# Substitutions in a nanobody designed against a bacterial pyrophosphokinase

The target was bacterial 2-amino-4-hydroxy-6-hydroxymethyldihydropteridine pyrophosphokinase.

Target sequence: MSNPVYFGLGSNLGDREENLASAITALGTHPEIHDLVSASFYQTQPVGNPDQPDFINTVIRYEVDCDPVQLLDITQRTETMLGRPRDHQSDAPRTIDIDILVFDDLIISTAELKIPHPRMAARRFVLVPLAEIAPDLVVPGWNQTVTDLLRLCPDKSRVVKYHLMKNA

Starting nanobody, numbered sequentially along the chain: EVQLLESGGGEVQPGGSLRLSCAASGFTPAVLIMSWYRQAPGKQREWVSHITKSGKIYYAESVKGRFTISRDNAKNTLYLQMSSLRAEDTAVYYCARLVFENGGLRFVWGQGTLVTVKP

The predicted pose of the binder on its target:
């Protein structure tokens, strides 16, 4: 039985588009993970350290046949494979971040895993792309649609669609 | 609409080699990843290898050291050189592209080519 799962992805180090594409592909290498739906790429301002390069962020949905703890392991291994520093500061540049945002209708709050992602309702760089692909999704815990969460979001940071310009 | 067509499949003895090709035709959106997947009878599709826009290459552990992915961008063609083939490599092989179009990502799939490694 597959579960719809939403992921937030971001990169502000190296070839950002390629890092996102590699993460999406690497997640899809697992037979338990299939049926991609992707939002646009968005350029966003880094949180906490304005001297960092801008991020490219997106949100994707996959259908997932494994449990949330197994999925967390997959996402962490994917980040490591793509070069995420182990000891990075929370505001440091990142090759790739992969966050599990929503796992079907589950609410999980353990030391190692919180679903829905506890900070998603305060992050425009999550809510804007999430609203593109799932505007009517009711997020467990908040019990509001993504559209409503975006309207109420206190984050005022700039989130602008990112366009690839160099492939012909 | 871009179309992907695989070729080069066939029957081979254990230990043999085959070279698969995947040619793209039609309008080609911005391509970020070119991949090979395979599906054995009665099993889920599994990833084999991919190459990124910048040329980074990744392989599944089951094929590492035996398969080589490459591409010819001028011919818009992806290749998979398979050597030291085993019975468990028997599958329909698909090429795929992860493309960026209309602001988002989607996979484009080929029709598949059958590789049979005799027992």
């Amino acid at each position: 039985m597959s579960n719809p799962v939403y992921f937030g992805l971001g990169s502000n180090l190296g070839d950002r588009e390629e890092n996102l594409a590699s993460a999406i592909t690497a997640l899809g290498t697992h037979p338990e993970i299939h049926d991609l739906v992707s939002a646009s790429f968005y350029q966003t301002q880094p949180v906490g350290n304005p001297d960092q390069p801008d991020f490219i962020n997106t949100v994707i949905r996959y259908e997932v046949d494994c449990d949330p703890v197994q999925l967390l392991d997959i996402t962490q291994r994917t980040e490591t494979m793509l070069g995420r520093p182990r000891d990075h500061q929370s505001d440091a540049p990142r090759t790739i971040d992969i966050d599990i945002l929503v796992f079907d209708d589950l609410i999980i709050s353990t030391a190692e895993l919180k679903i829905p992602h506890p900070r998603m309702a305060a992050r425009r760089f999550v809510l804007v792309p999430l609203a593109e692909i799932a505007p009517d999704l009711v997020v467990p815990g908040w019990n509001q649609t993504v559209t409503d969460l975006l309207r109420l979001c206190p984050d005022k940071s700039r989130v602008v669609k990112y366009h690839l310009m160099k492939n012909a | 609409e871009v179309q992907l067509l695989e070729s080069g499949g066939g029957e081979v003895q254990p230990g043999g080699s085959l070279r698969l090709s995947c040619a793209a035709s039609g309008f080609t959106p911005a391509v970020l990843i070119m991949s090979w997947y395979r599906q054995a009878p009665g099993k889920q599709r599994e990833w084999v290898s991919h190459i990124t826009k910048s040329g980074k290459i990744y392989y599944a552990e089951s094929v590492k050291g035996r398969f080589t992915i490459s591409r010819d961008n001028a011919k818009n063609t992806l290749y998979l050189q398979m050597s030291s083939l085993r019975a468990e490599d028997t599958a329909v092989y698909y090429c795929a592209r992860l493309v960026f179009e209309n602001g988002g990502l989607r996979f484009v799939w080929g029709q598949g080519t059958l590789v049979t490694v005799k027992p």

All structures and binding effects were predicted by computation, and none was measured.

## Candidate 1: Ala30Arg, Lys53Tyr and Ser54Lys

In the starting binder, Ala30 of CDR1 lay against target Asn167. In CDR2, Lys53 grazed target Asp15 and Glu18, while Ser54 hydrogen-bonded to that glutamate. Predicted binding with Ala30Arg, Lys53Tyr and Ser54Lys improved, making this the best design so far.

Arg30 hydrogen-bonded to the backbone of target Met165, and Tyr53 touched that methionine and hydrogen-bonded to target Glu17. Lys54 kept a backbone hydrogen bond to target Glu18 and added a salt bridge to Asp15. A hydroxyl and a positive charge plausibly suited this acidic patch, although no single substitution could be credited.

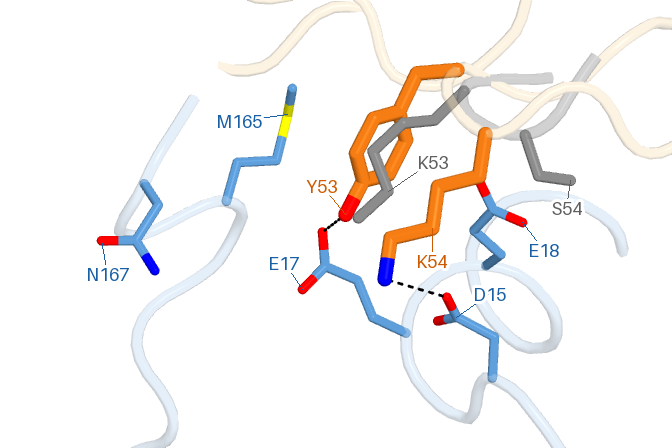
Lys53Tyr and Ser54Lys, with old side chains in gray, new ones in orange, and target Asp15, Glu17, Glu18 and Met165 in blue. Dashes in these pictures mark polar contacts in a single prediction; the text goes by what most predictions agree on, which may be fewer bonds.

## Candidate 2: Arg30Leu, Ile33Leu and Tyr58Gly

Binder Arg30 bonded to the target's Met165 backbone, Ile33 rested on target Ala21 and Thr25, and Tyr58 met target Leu82. The predicted verdict on Arg30Leu, Ile33Leu and Tyr58Gly was much weaker binding, and they were discarded.

No reliable complex emerged. The loss of a hydrogen bond donor, altered branching and the removal of an aromatic ring were all possible causes.

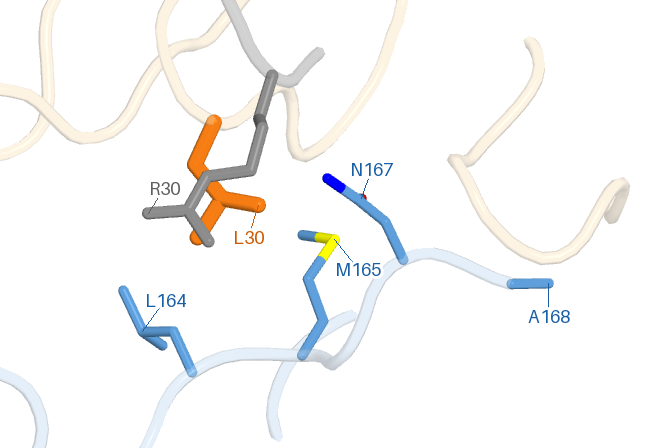
Arg30Leu beside target Leu164, Met165, Asn167 and Ala168.

## Candidate 3: Leu32Met

Leu32 in CDR1 bridged target Ala21, in a helix, and Met165, in a loop. Carrying Leu32Met, the binder formed a far weaker predicted interaction than the best design so far, so leucine stayed.

Met32 retained only the Ala21 contact, and binder Tyr53 also lost touch with target Met165. A flexible, unbranched chain probably held that loop less well.

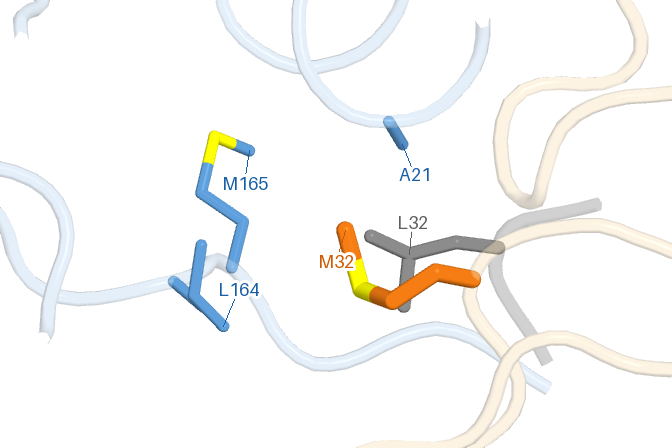
Leu32Met with target Ala21, Leu164 and Met165.

## Candidate 4: Tyr53Ile and Leu98Ile

Binder Tyr53 engaged target Glu17 and Met165, while Leu98 in CDR3 sat against target Ala21 and Ile24. The variant with Tyr53Ile and Leu98Ile was modelled as a severely compromised binder and was dropped.

The nanobody shifted on the target. Ile53 made no lasting contact, Ile98 met target Thr25 instead, and binder Leu32, Tyr58 and Leu105 each lost an interaction. Either the missing phenol or the new branching at position 98 could have caused the movement.

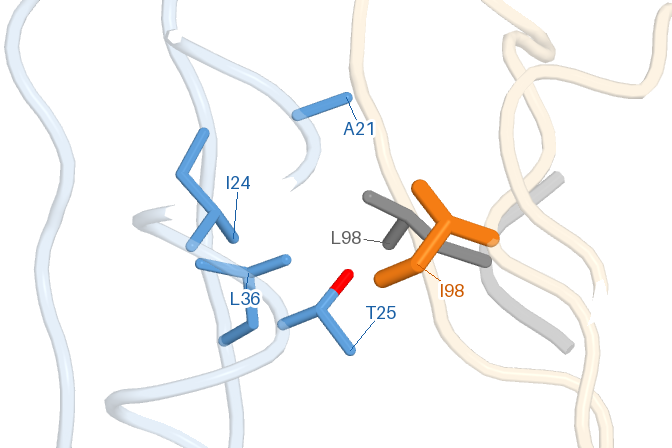
Leu98Ile with target Ala21, Ile24, Thr25 and Leu36.

## Candidate 5: Ile33Thr and Leu98Phe

Binder Ile33 and Leu98 together covered Ala21, Ile24 and Thr25 of the target helix. Computed binding with Ile33Thr and Leu98Phe worsened sharply, and neither was kept.

Thr33 hydrogen-bonded to target Thr25, and Phe98 extended to target Leu36. Despite these and other gains, binder Leu105 lost its backbone hydrogen bond to target Ser38, and Phe107 parted from target Tyr62. The larger ring may have displaced its CDR3 neighbors, though added polarity at position 33 could also have contributed.

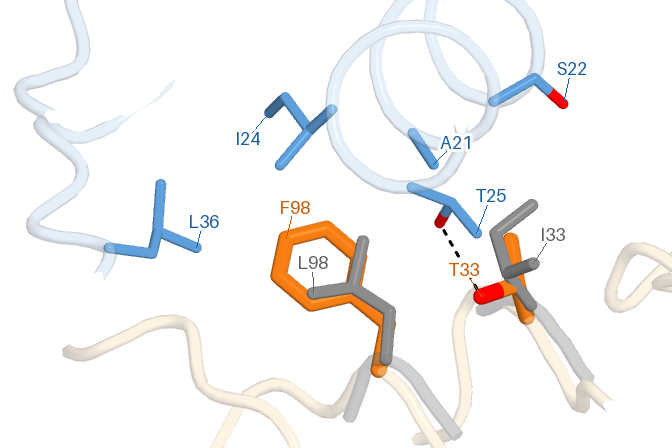
Leu98Phe and Ile33Thr with target Ala21, Ile24, Thr25 and Leu36.

## Candidate 6: Leu32Phe

Leu32Phe put a ring where the binder's leucine had touched target Ala21 and Met165. The verdict was a large loss of predicted binding, and leucine was retained.

Phe32 kept both contacts and also reached target Glu17, Phe41 and Leu164, so the contacts alone did not explain the loss. Taken with Leu32Met, the result suggested that leucine's size and shape mattered more than the extent of contact.

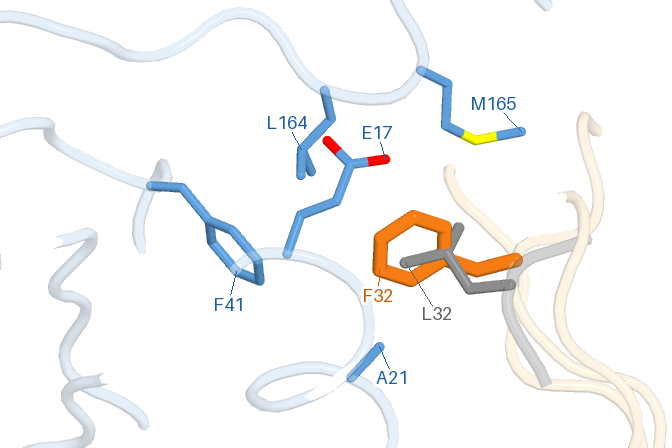
Leu32Phe among target Glu17, Ala21, Phe41, Leu164 and Met165.

## Candidate 7: Lys56Val

Lys56 in CDR2 only brushed target Glu18. With Lys56Val, the predicted interaction roughly matched that of the best design so far, which remained unchanged.

Val56 skimmed target Glu18, Pro85 and Asp87, and binder Gln44 lost a hydrogen bond to target Glu32. The lysine's charge apparently contributed little at this rim position.

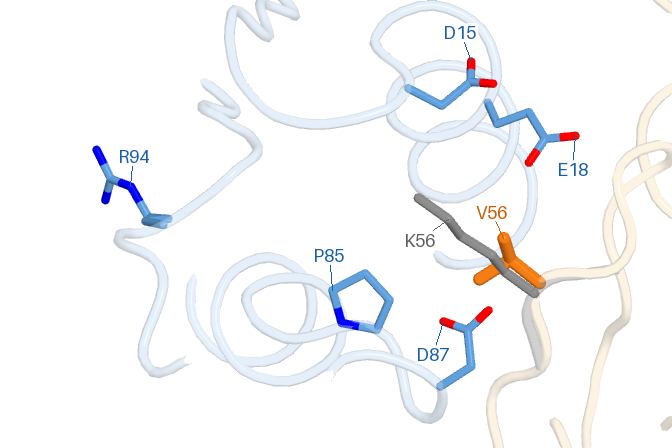
Lys56Val near target Glu18, Pro85 and Asp87.

## Candidate 8: Tyr59Phe and Phe100Leu

Tyr59 in CDR2 had no persistent target contact, whereas Phe100 in CDR3 leaned on target Leu164. The variant with Tyr59Phe and Phe100Leu behaved in the prediction as an improved binder, and both substitutions were carried forward.

Phe59 remained unengaged, and Leu100 still met target Leu164. Binder Phe107 gained contact with target Ile24, while Trp47 lost contact with target Thr29. The smaller leucine may have let CDR3 settle against the helix, but this candidate did not separate the two substitutions.

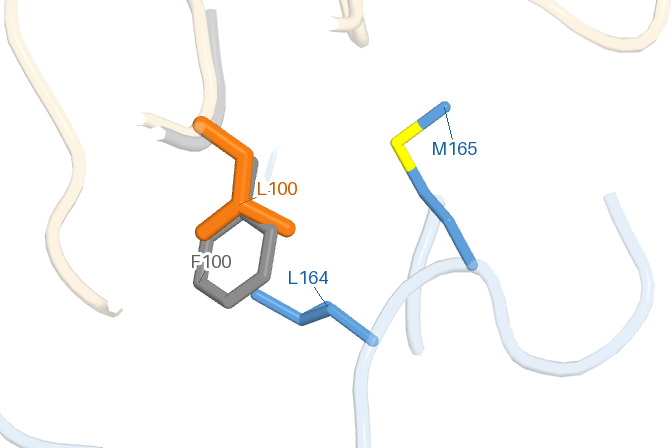
Phe100Leu beside target Leu164 and Met165.

## Candidate 9: Val31Ile and Thr52Leu

Binder Val31 lightly touched target Met165, and Thr52 hydrogen-bonded to target Glu18. For Val31Ile with Thr52Leu, the computed verdict was far poorer binding, and the pair was set aside.

The binder could not be placed with confidence. Replacing a hydroxyl with a bulkier hydrocarbon beside a carboxylate was a plausible cause, although an effect of Ile31 could not be excluded.

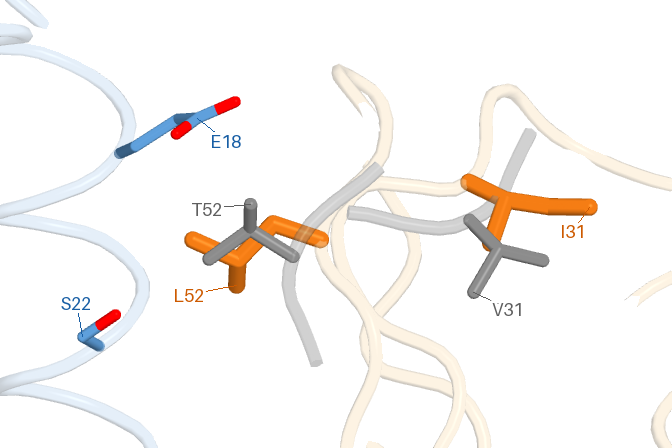
Thr52Leu and Val31Ile, shown with target Glu18 and Ser22.

## Candidate 10: Tyr53Met, Tyr58Pro and Leu98Phe

Binder Tyr53 contacted target Glu17, Met165 and Ala168, Tyr58 met target Leu82, and Leu98 covered target Ala21 and Ile24. Carrying Tyr53Met, Tyr58Pro and Leu98Phe, the nanobody was expected to bind far more weakly than the best design so far and was rejected.

There was no dependable structure to inspect. Methionine lacked the hydroxyl for bonding to target Glu17, proline may have distorted the backbone, and phenylalanine may have crowded CDR3.

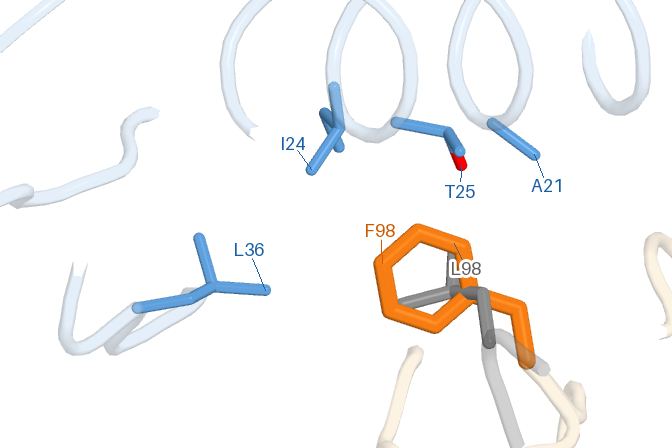
Leu98Phe with target Ala21, Ile24, Thr25 and Leu36.

## Candidate 11: Ile33Val

Ile33 in CDR1 lay across target Ala21 and Thr25, a helical turn apart. Variant Ile33Val was predicted to be an improved binder and became the best design so far.

Val33 kept both contacts, and binder Gln44 lost a hydrogen bond to target Glu32, so the contacts offered no clear explanation. One carbon smaller but still nonpolar and beta-branched, valine perhaps fitted the helix with less strain.

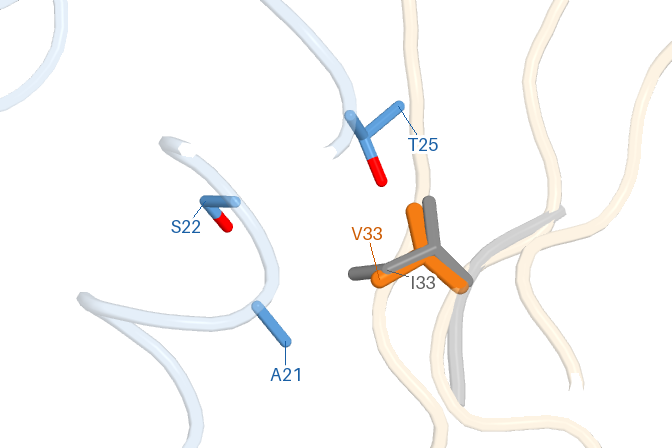
Ile33Val against target Ala21, Ser22 and Thr25.

## Candidate 12: Lys56Ile

Binder Lys56 made glancing contact with target Glu18 and Asn19. Variant Lys56Ile was about equivalent in predicted binding to the best design so far and was not adopted.

Ile56 only grazed target Glu18, while binder Arg30 regained its hydrogen bond to the target's Met165 backbone, which had lapsed in the best design so far. As with valine, the position seemed too peripheral to matter much.

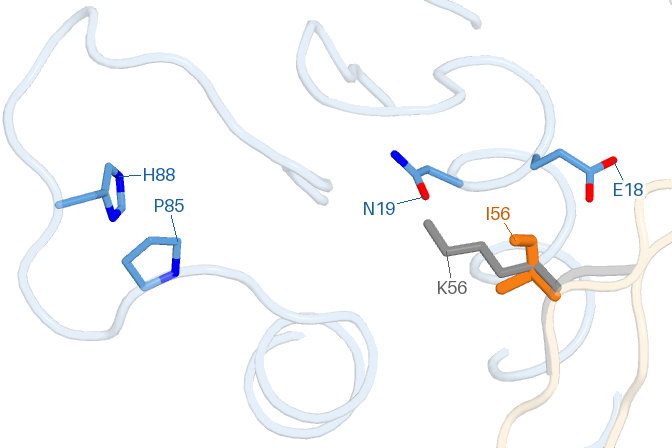
Lys56Ile near target Glu18, Asn19, Pro85 and His88.

## Candidate 13: Leu98Ile

Binder Leu98 still rested on target Ala21 and Ile24. Predicted binding with Leu98Ile alone worsened greatly, so leucine remained.

No trustworthy binding arrangement was found. Because the two residues are isomers, shape was the likely cause: a branch closer to the backbone may have fitted the helix poorly. This substitution could therefore have sufficed for the loss in candidate 4.

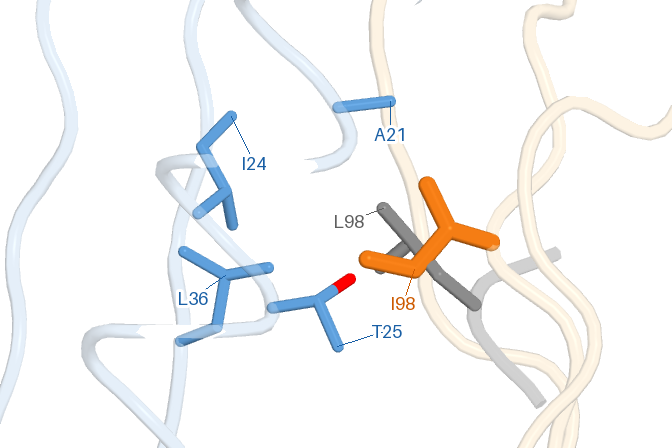
Leu98Ile beside target Ala21, Ile24, Thr25 and Leu36.

## Candidate 14: Phe59Tyr

Phe59Tyr restored the binder's original residue at a position without lasting target contact. The verdict on predicted binding was steady, and Phe59 stayed.

Tyr59 also made no lasting contact, although binder Arg30 recovered its bond to target Met165. This neutral reversal pointed to Phe100Leu as the source of the gain in candidate 8.

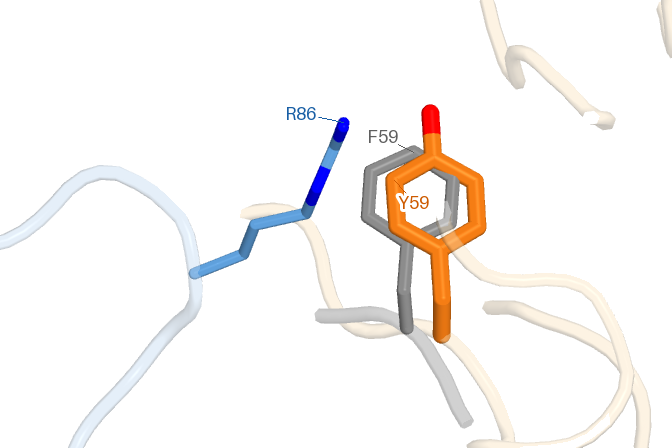
Phe59Tyr, shown with target Arg86.

## Candidate 15: His50Asn

His50 in CDR2 hydrogen-bonded to target Ser22 and pressed against both Ser22 and Thr25. Carrying His50Asn, the binder formed a weaker modelled interaction than the best design so far, and histidine was kept.

Asn50 scarcely reached either residue. Although asparagine can form hydrogen bonds, it was probably too short to replace the ring, and the return of binder Arg30's bond to target Met165 did not compensate.

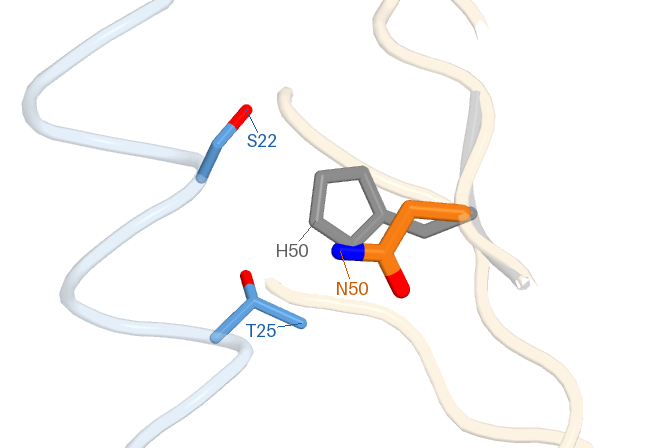
His50Asn with target Ser22 and Thr25.

## Candidate 16: Phe59Glu

Phe59Glu placed a negative charge where the binder's phenylalanine had no regular target partner. In the prediction, the variant bound much like the best design so far and was not taken forward.

Glu59 found no partner either, which probably explained why aromatic and acidic residues served about equally well.

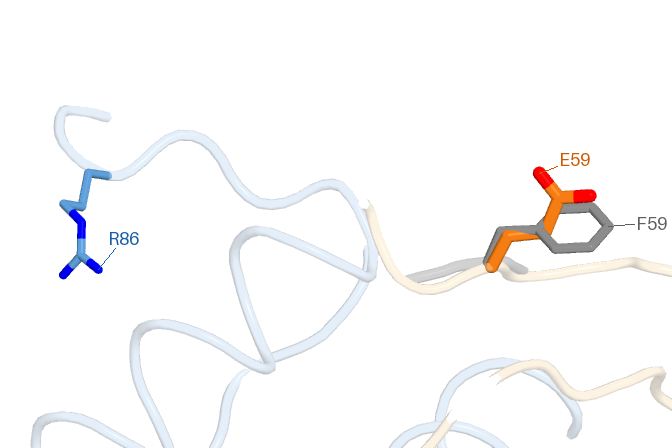
Phe59Glu, shown with target Arg86.

## Candidate 17: Val31Lys

Val31 in CDR1 made only marginal contact with target Met165. Computed binding with Val31Lys worsened, and valine was retained.

Lys31 was similarly marginal. Binder Arg30 regained its bond to target Met165, but Leu32 lost contact with target Leu164. Valine may have helped indirectly by positioning its neighbor in the loop.

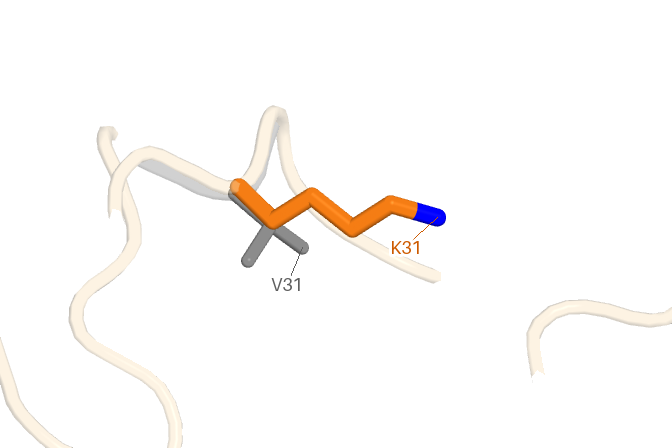
Val31Lys, with no target residue close enough to be drawn.

## The final design and what the target favored

Candidate 11 was the best overall, with far better predicted binding than the starting design and a confidently modelled interface. It carried Ala30Arg, Ile33Val, Lys53Tyr, Ser54Lys, Tyr59Phe and Phe100Leu.

Final sequence: EVQLLESGGGEVQPGGSLRLSCAASGFTPRVLVMSWYRQAPGKQREWVSHITYKGKIYFAESVKGRFTISRDNAKNTLYLQMSSLRAEDTAVYYCARLVLENGGLRFVWGQGTLVTVKP

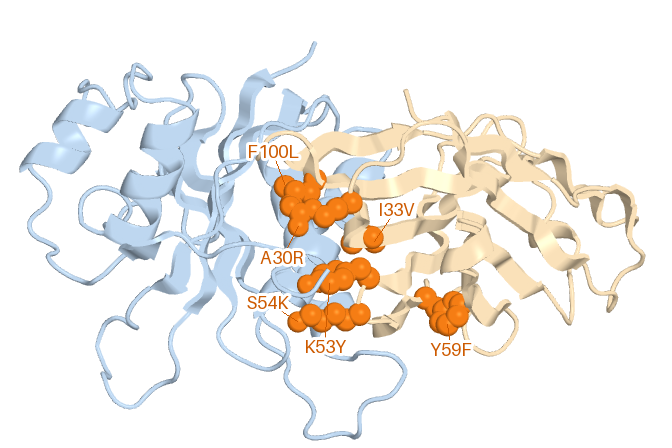
The final complex, with the target in pale blue, the binder in pale orange and side chains that differ from the start as orange spheres.

The predictions favored closely fitted aliphatic side chains against the target helix at Ala21, Ile24 and Thr25: leucine at binder positions 32 and 98, and valine at 33. Leucine also appeared preferable to phenylalanine at 100, beside target Leu164. Binder Leu105 and Phe107 extended this surface, and framework Gln44, Arg45, Trp47 and Trp109 added contacts, but none of these was varied.

Polar target residues appeared to favor complementary partners in the binder: His50 for target Ser22, Thr52 for Glu18, Tyr53 for Glu17 and Lys54 for Asp15. Of these, only His50 was tested alone. Binder Arg30 on target Met165 and Tyr58 on target Leu82 were likewise changed only in combinations.

Binder positions 56 and 59 tolerated every residue tried. The predictions argued against methionine or phenylalanine at 32, isoleucine and possibly phenylalanine at 98, the shorter asparagine at 50, and lysine at 31. Along the target helix, they favored matching shape over added bulk.